How does a small helical protein hold on to a sheet where greasy side chains lie among acidic ones? That is the problem posed by the chaperone NapD from Hyphomicrobium. Covering nonpolar surface is generally favorable, but polar groups that lose their water need new partners.

The target sequence: MRDSDRGAVVHISSAVIRCLPAAVETVRGCIEALGMAEVVHVEGNKLIVIIEGPSSGTVGDCLTQISAYEGVVSAAMVYEQVEPAESAGEEA

The starting binder, 92 residues long: SSDEEKYRRLRRELRKIKVLLETARRIIEQEGGDDDDEDAVLLEIIEELEKEVEEIEEKVDKKGDVEKLFRILRILMEVAKPIFRIILRAQD

Co-folded model of the target and the binder:
């Protein structure tokens, strides 16, 4: 059960979050408070979000949490990739 | 040094725009829209923006002018916004 530090990788996902119009500002704030997600573009009642985490499961849990926020109509993953962790390339 | 921290931030922003461009590509390809000519133009623009991002990455590797590189990256983000406006309007 030691999946979180395997190979020092980061999973990066992008998703489209669709909100009720009145909820956009509140949902944006909730997403950005998570610490692992960032709203990078807003178009009307749709938000493009990037999520980073140590595993596909952690990223998926974050997306599920976002989908449960009040005012969110849907949260759909578009793209996921795995990269070396941001600090993994540091060398003394 | 604080300069190395600025290059790290720039690399993080570069990673972000690369994810956004791939996100746009995936949305276009997943929809298989009725306007093949429009999709082809958008995909070509995405490819050109990806080439510009690669050029910035090379200049970061060569310790180029951080502030100039951030400015160029910001311009690339502004050029990318119309793509998202088009593809997100069509998405359900």

All structures here are predicted, and the effect of each change is computed rather than measured. Each variant alters the working design, the best binder so far.

## Position 23

In the binder's first helix, T23 hydrogen-bonds to target S14 and rests against V78. What follows from T to V at position 23?

Computed binding goes down. Valine touches target V78 and Y79 but has no hydroxyl for S14, a likely cause of the loss.

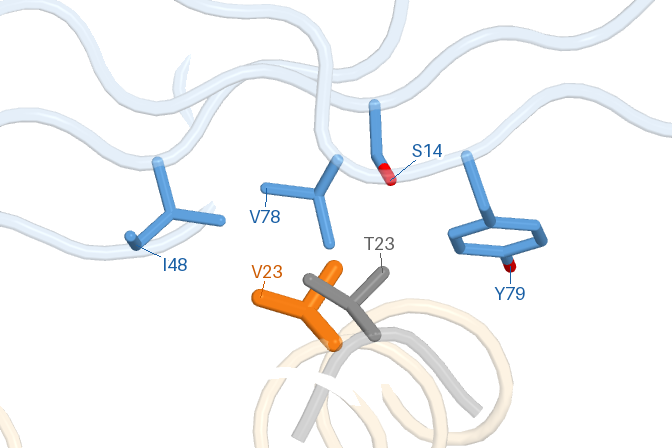
T to V at position 23, old side chain gray and new orange, with target S14, V78 and Y79 in blue. Only one of the repeated predictions is pictured each time, with dashes for its possible hydrogen bonds; the text goes by what most predictions agree on, which may be fewer bonds.

## Positions 15, 19, 23 and 85

Binder R15 meets target I12 and E83, V19 covers I12, I50 and Y79, T23 bonds to S14, and R85 pairs with E43. What if we combine R to L at position 15, V to S at 19, T to V at 23 and R to Y at 85?

Predicted binding is far weaker. Both arginines' salt bridges vanish, and the serine bonds to target S14 but leaves I12 and Y79. Lost charge pairing and nonpolar cover may both contribute.

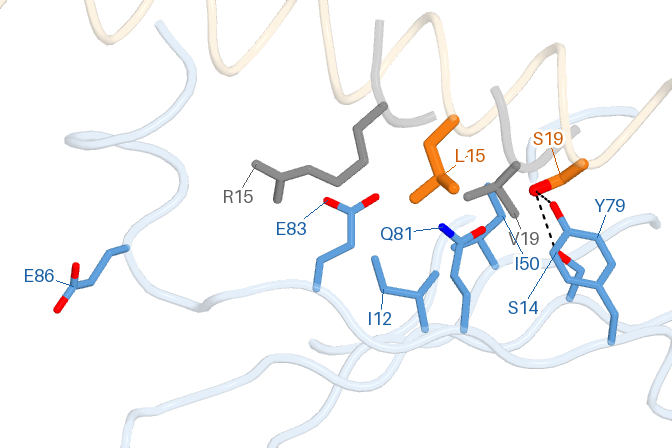
R to L at position 15 and V to S at 19, with target I12, S14, I50 and E83.

## Position 85

R85, in the binder's third helix, forms a salt bridge with target E43. How does R to S at position 85 fare?

It scores above the start and becomes the working design. Serine hydrogen-bonds to target H41 and E43, while binder R89 takes over the salt bridge. The short side chain seems to suit this spot and leave room for its neighbor.

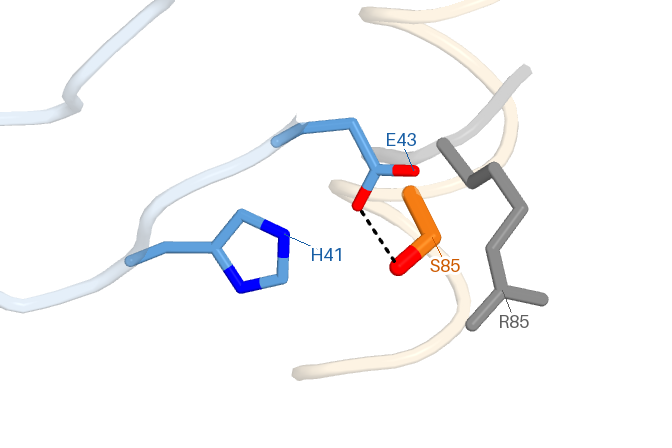
R to S at position 85, with target H41 and E43.

## Positions 15, 17, 26 and 89

Binder R15 now meets target I12, E52 and E83, R26 touches Y79, R89 pairs with E43, and I17 has no steady partner. What comes of R to Y at position 15, I to L at 17, and R to K at 26 and 89?

Computed binding goes down. The lysines preserve their contacts, and tyrosine lies against target I12, Q81 and E83. The E52 salt bridge disappears, as does binder V19's contact with Q81, but no single cause is isolated.

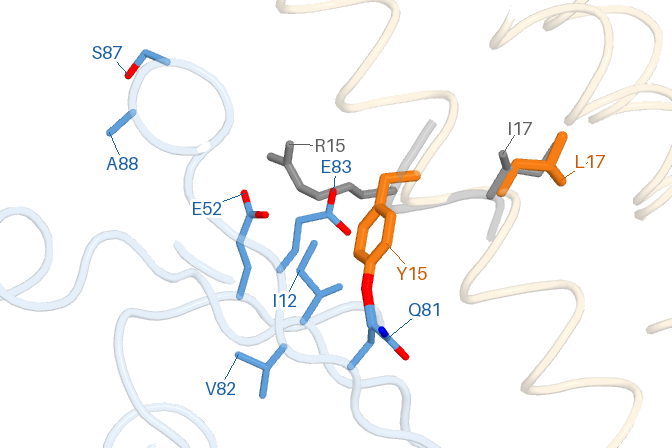
R to Y at position 15 and I to L at 17, with target I12, E52, Q81 and E83.

## Position 50

E50, in the binder's second helix, makes no lasting target contact. Does E to Q at position 50 matter?

It does: predicted binding is weaker. Glutamine also lacks a partner, and binder E31 gains a salt bridge to target R18, so the contacts do not explain the decline.

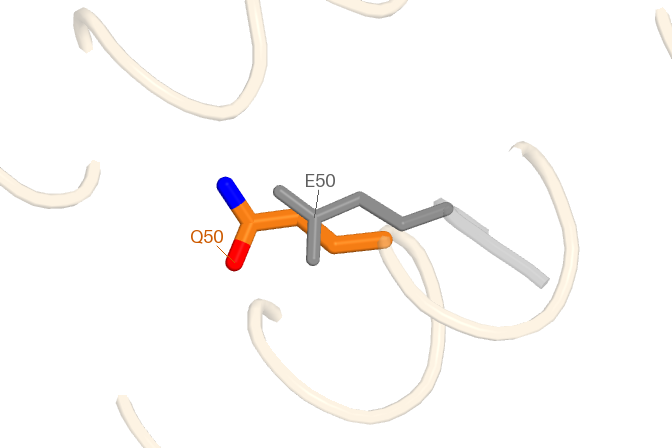
E to Q at position 50, with no target residue nearby.

## Position 58

Binder E58, on the same helix, also lies away from the target. What about E to Q at position 58?

Computed binding is about the same, and glutamine stays out of the interface. As with any tie, the working design stands.

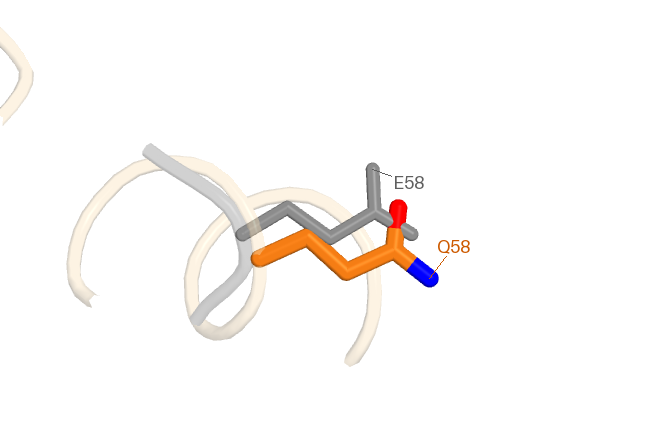
E to Q at position 58, with no target residue close enough to draw.

## Positions 11, 22, 85 and 89

Binder R11 has no steady partner, E22 touches target Y79, S85 bonds to H41 and E43, and R89 pairs with E43. Where do R to Y at position 11, E to M at 22, S to N at 85 and R to K at 89 lead?

The variant scores below the working design. Tyrosine grazes target E90, while methionine and lysine keep the old contacts. Asparagine bonds to target H41 but no longer to E43, which may be the cost.

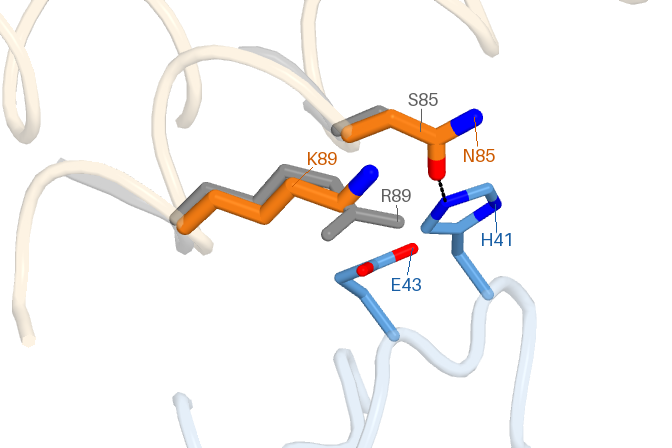
S to N at position 85 and R to K at 89, with target H41 and E43.

## Positions 11, 15, 26 and 85

Binder R11 is free, R15 meets target I12, E52 and E83, R26 touches Y79, and S85 links H41 and E43. What happens with R to K at position 11, R to Q at 15, R to M at 26 and S to N at 85?

Predicted binding is weaker. Lysine brushes target E86 and methionine adds V78, but glutamine lacks the E52 salt bridge. Asparagine again misses the E43 hydrogen bond, making it a suspect.

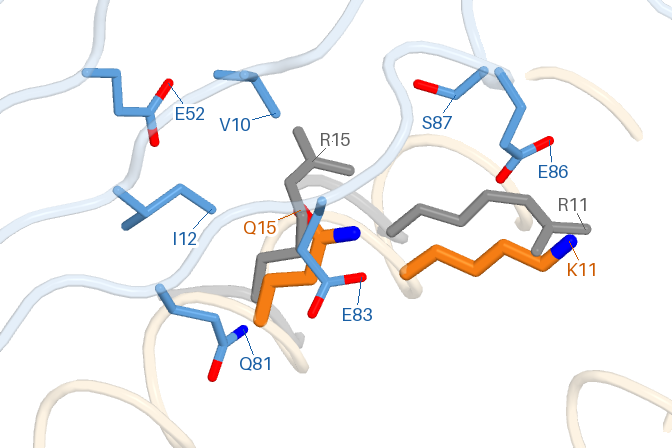
R to Q at position 15 and R to K at 11, with target I12, E52, E83 and E86.

## Positions 8, 22, 81 and 88

Binder L88 nestles against target E43, K46 and I48, E22 touches Y79, K81 grazes H41, and R8 has no steady partner. How about R to M at position 8, E to Y at 22, K to Q at 81 and L to E at 88?

Computed binding goes far down, and the binder cannot be placed reliably. One plausible cause is an acid where leucine sat, between the target's nonpolar I48 and acidic E43.

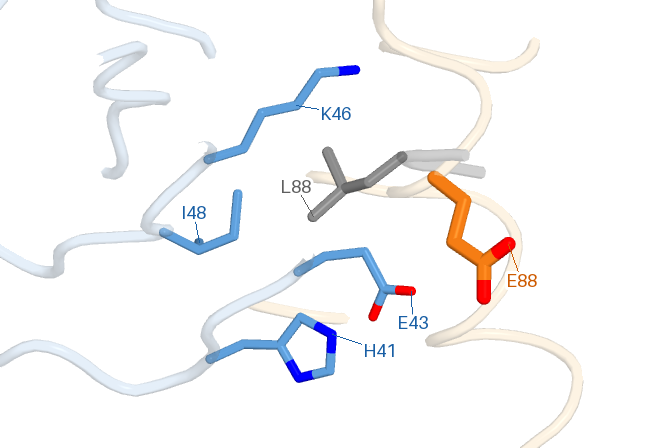
L to E at position 88, with target E43, K46 and I48.

## Position 22

Binder E22 lies against target Y79. What does E to V at position 22 do?

Predicted binding hardly moves. Valine touches the same tyrosine, suggesting that this contact needs no charge.

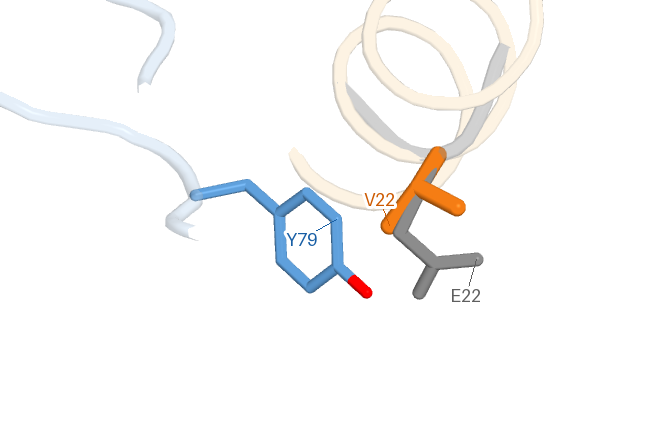
E to V at position 22, with target Y79.

## Position 27

Binder I27 lightly contacts target V16 and V78. How much does I to T at position 27 matter?

The variant scores far below the working design. Threonine only grazes V78, and the third helix's contacts shift: despite some gains, binder F84 loses target I48 and R89 loses E43. A smaller, polar residue may unsettle how the helices sit.

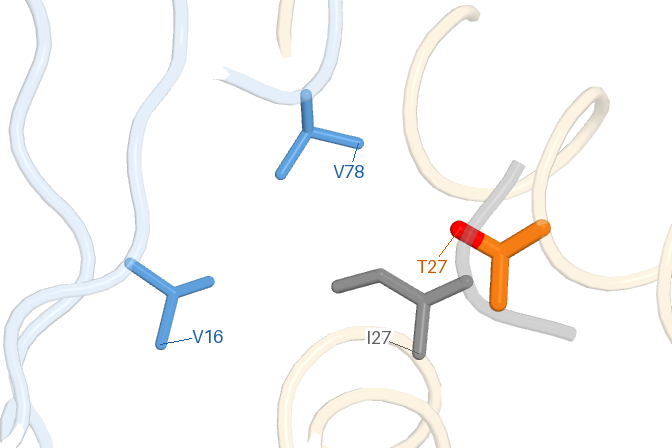
I to T at position 27, with target V16 and V78.

## Position 12

Binder R12 rests against target E52. What should we expect from R to Y at position 12?

Computed binding stays roughly level. Tyrosine keeps that contact and hydrogen-bonds to target E38, perhaps offsetting the lost positive charge.

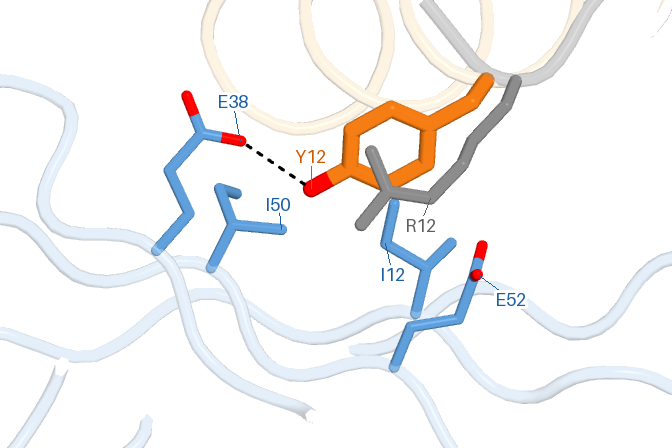
R to Y at position 12, with target E38 and E52.

## Position 89

Binder R89 pairs with target E43. What does R to K at position 89 do alone?

The two designs score about alike. Lysine keeps the salt bridge, so either positive side chain appears to serve.

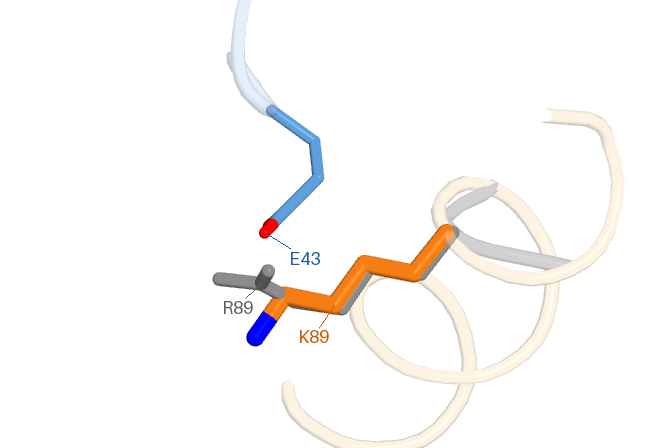
R to K at position 89, with target E43.

## Positions 11, 12, 20 and 81

Binder R11 is free, R12 touches target E52, L20 covers V40 and I50, and K81 brushes H41. What results from R to Y at position 11, R to E at 12, L to I at 20 and K to L at 81?

Predicted binding is weaker. Tyrosine finds no partner, isoleucine keeps the old contacts, and leucine skims target V40 and H41. Glutamate loses target E52, possibly because like charges repel.

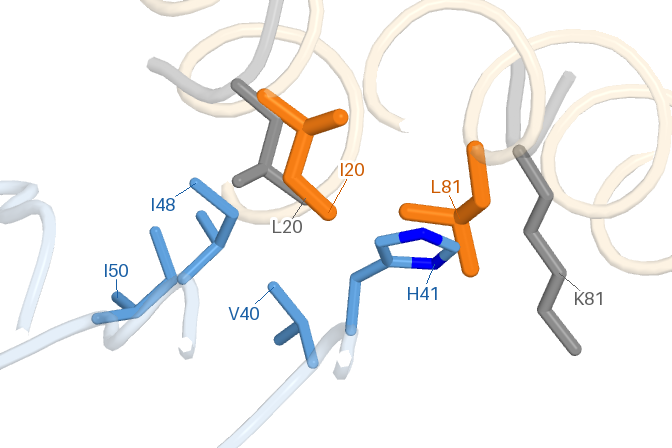
L to I at position 20 and K to L at 81, with target V40, H41 and I50.

## Positions 15, 22, 91 and 92

Binder R15 meets target I12, E52 and E83, and E22 touches Y79. In the binder's tail, Q91 grazes target K46 and D92 forms a salt bridge with it. What about R to Q at position 15, E to V at 22, Q to M at 91 and D to N at 92?

Computed binding goes up, and all four changes join S85 in the working design. Glutamine hydrogen-bonds to target Q81, valine stays on Y79, and binder K16 picks up E52. Methionine lies along target K46, and the tail forms backbone hydrogen bonds with K46 and R18. Since valine alone is neutral and glutamine also appears in a losing variant, the tail is a plausible contributor, though it is not tested separately.

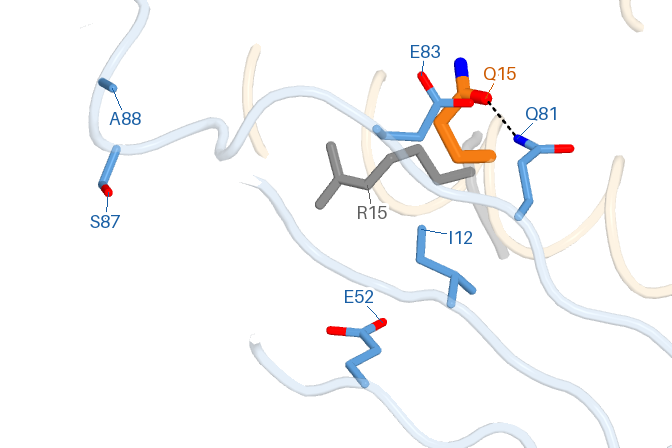
R to Q at position 15, with target E52, Q81 and E83.

## Position 11

Binder R11 now just reaches target E86. Does R to S at position 11 make a difference?

Predicted binding is essentially unchanged. Serine loses the contact, which probably contributes little.

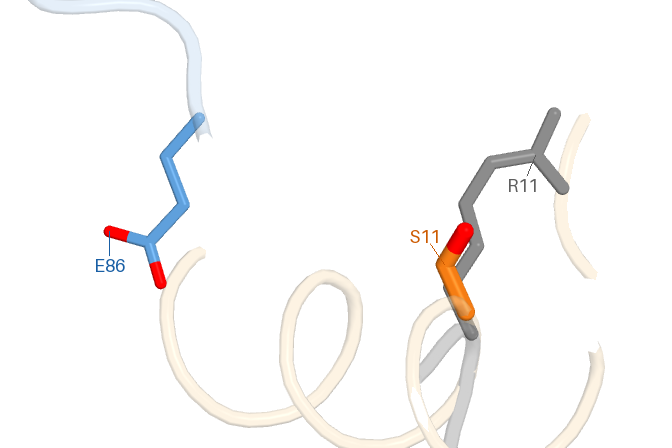
R to S at position 11, with target E86.

## Position 26

Binder R26 lies across target V78 and Y79. How does R to K at position 26 compare?

It scores about level with the working design. Lysine covers the same residues, presumably with its similar hydrocarbon stem.

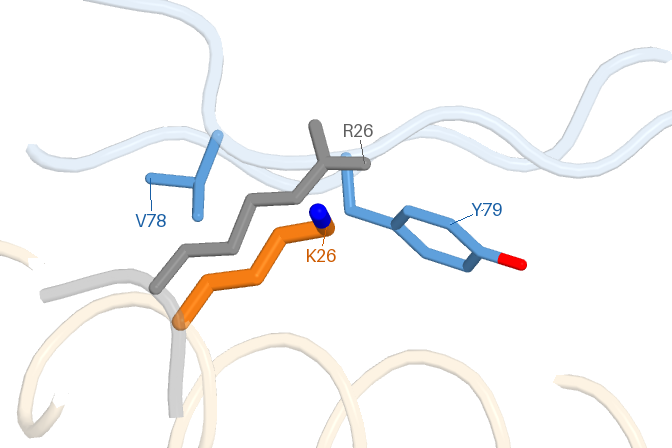
R to K at position 26, with target V78 and Y79.

## Positions 11, 15, 16 and 84

Binder R11 grazes target E86, Q15 bonds to Q81, K16 pairs with E38 and E52, and F84 covers H41 and I48. What follows from R to E at position 11, Q to Y at 15, K to T at 16 and F to N at 84?

Predicted binding is much weaker, and no dependable arrangement of the complex emerges. Removing salt bridges from one helix and an aromatic contact from the other may loosen both.

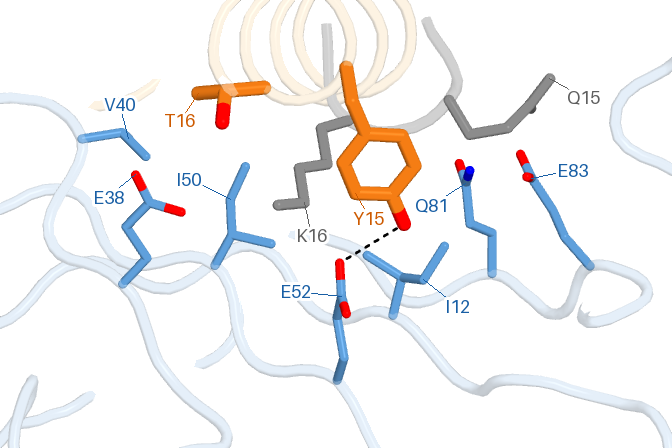
K to T at position 16 and Q to Y at 15, with target E38, E52 and Q81.

## Position 27 again

Binder I27 now brushes only target V16. What does I to L at position 27 bring?

Computed binding holds about steady. Leucine settles against target V16 and V78. Set beside threonine, this suggests that nonpolar bulk matters more than exact shape.

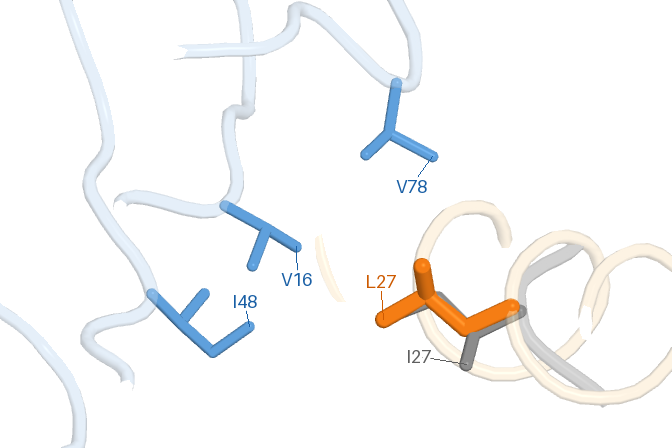
I to L at position 27, with target V16, I48 and V78.

## What does this target want?

The best design scores far above the start. It carries R to Q at position 15, E to V at 22, R to S at 85, Q to M at 91 and D to N at 92.

Its sequence: SSDEEKYRRLRRELQKIKVLLVTARRIIEQEGGDDDDEDAVLLEIIEELEKEVEEIEEKVDKKGDVEKLFRILRILMEVAKPIFSIILRAMN

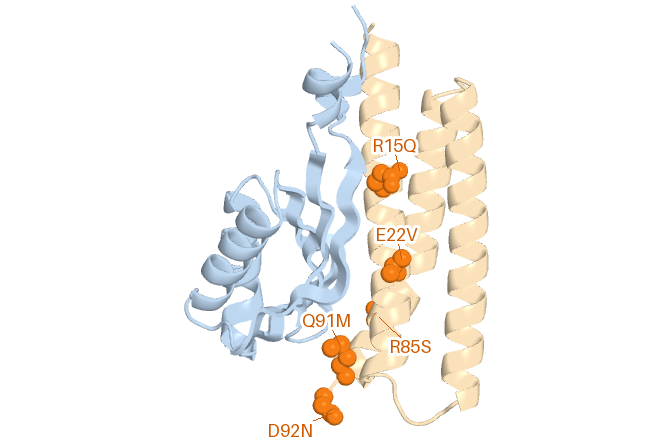
The final complex, target pale blue and binder pale orange, with changed side chains as orange spheres.

The predictions favor a nonpolar center, with binder V19, L20, F84 and L88 covering target I12, V40, I48, I50 and Y79, although these positions are changed only in combinations. Single changes support threonine at 23, whose hydroxyl reaches target S14, and isoleucine or leucine at 27.

Around that center, they favor matched polar partners: serine at 85 for target H41 and E43, lysine at 16 for target E38 and E52, and arginine or lysine at 89 for E43. Binder Q15, V22, M91 and N92 are favored as a group, while positions 11, 22 and 26 tolerate some substitution.

The predictions argue against removing the hydroxyl at 23 or placing threonine at 27. With less certainty, they also discourage polar replacements at 19, 84 and 88, asparagine at 85, and an acid at 12 facing the target's glutamates.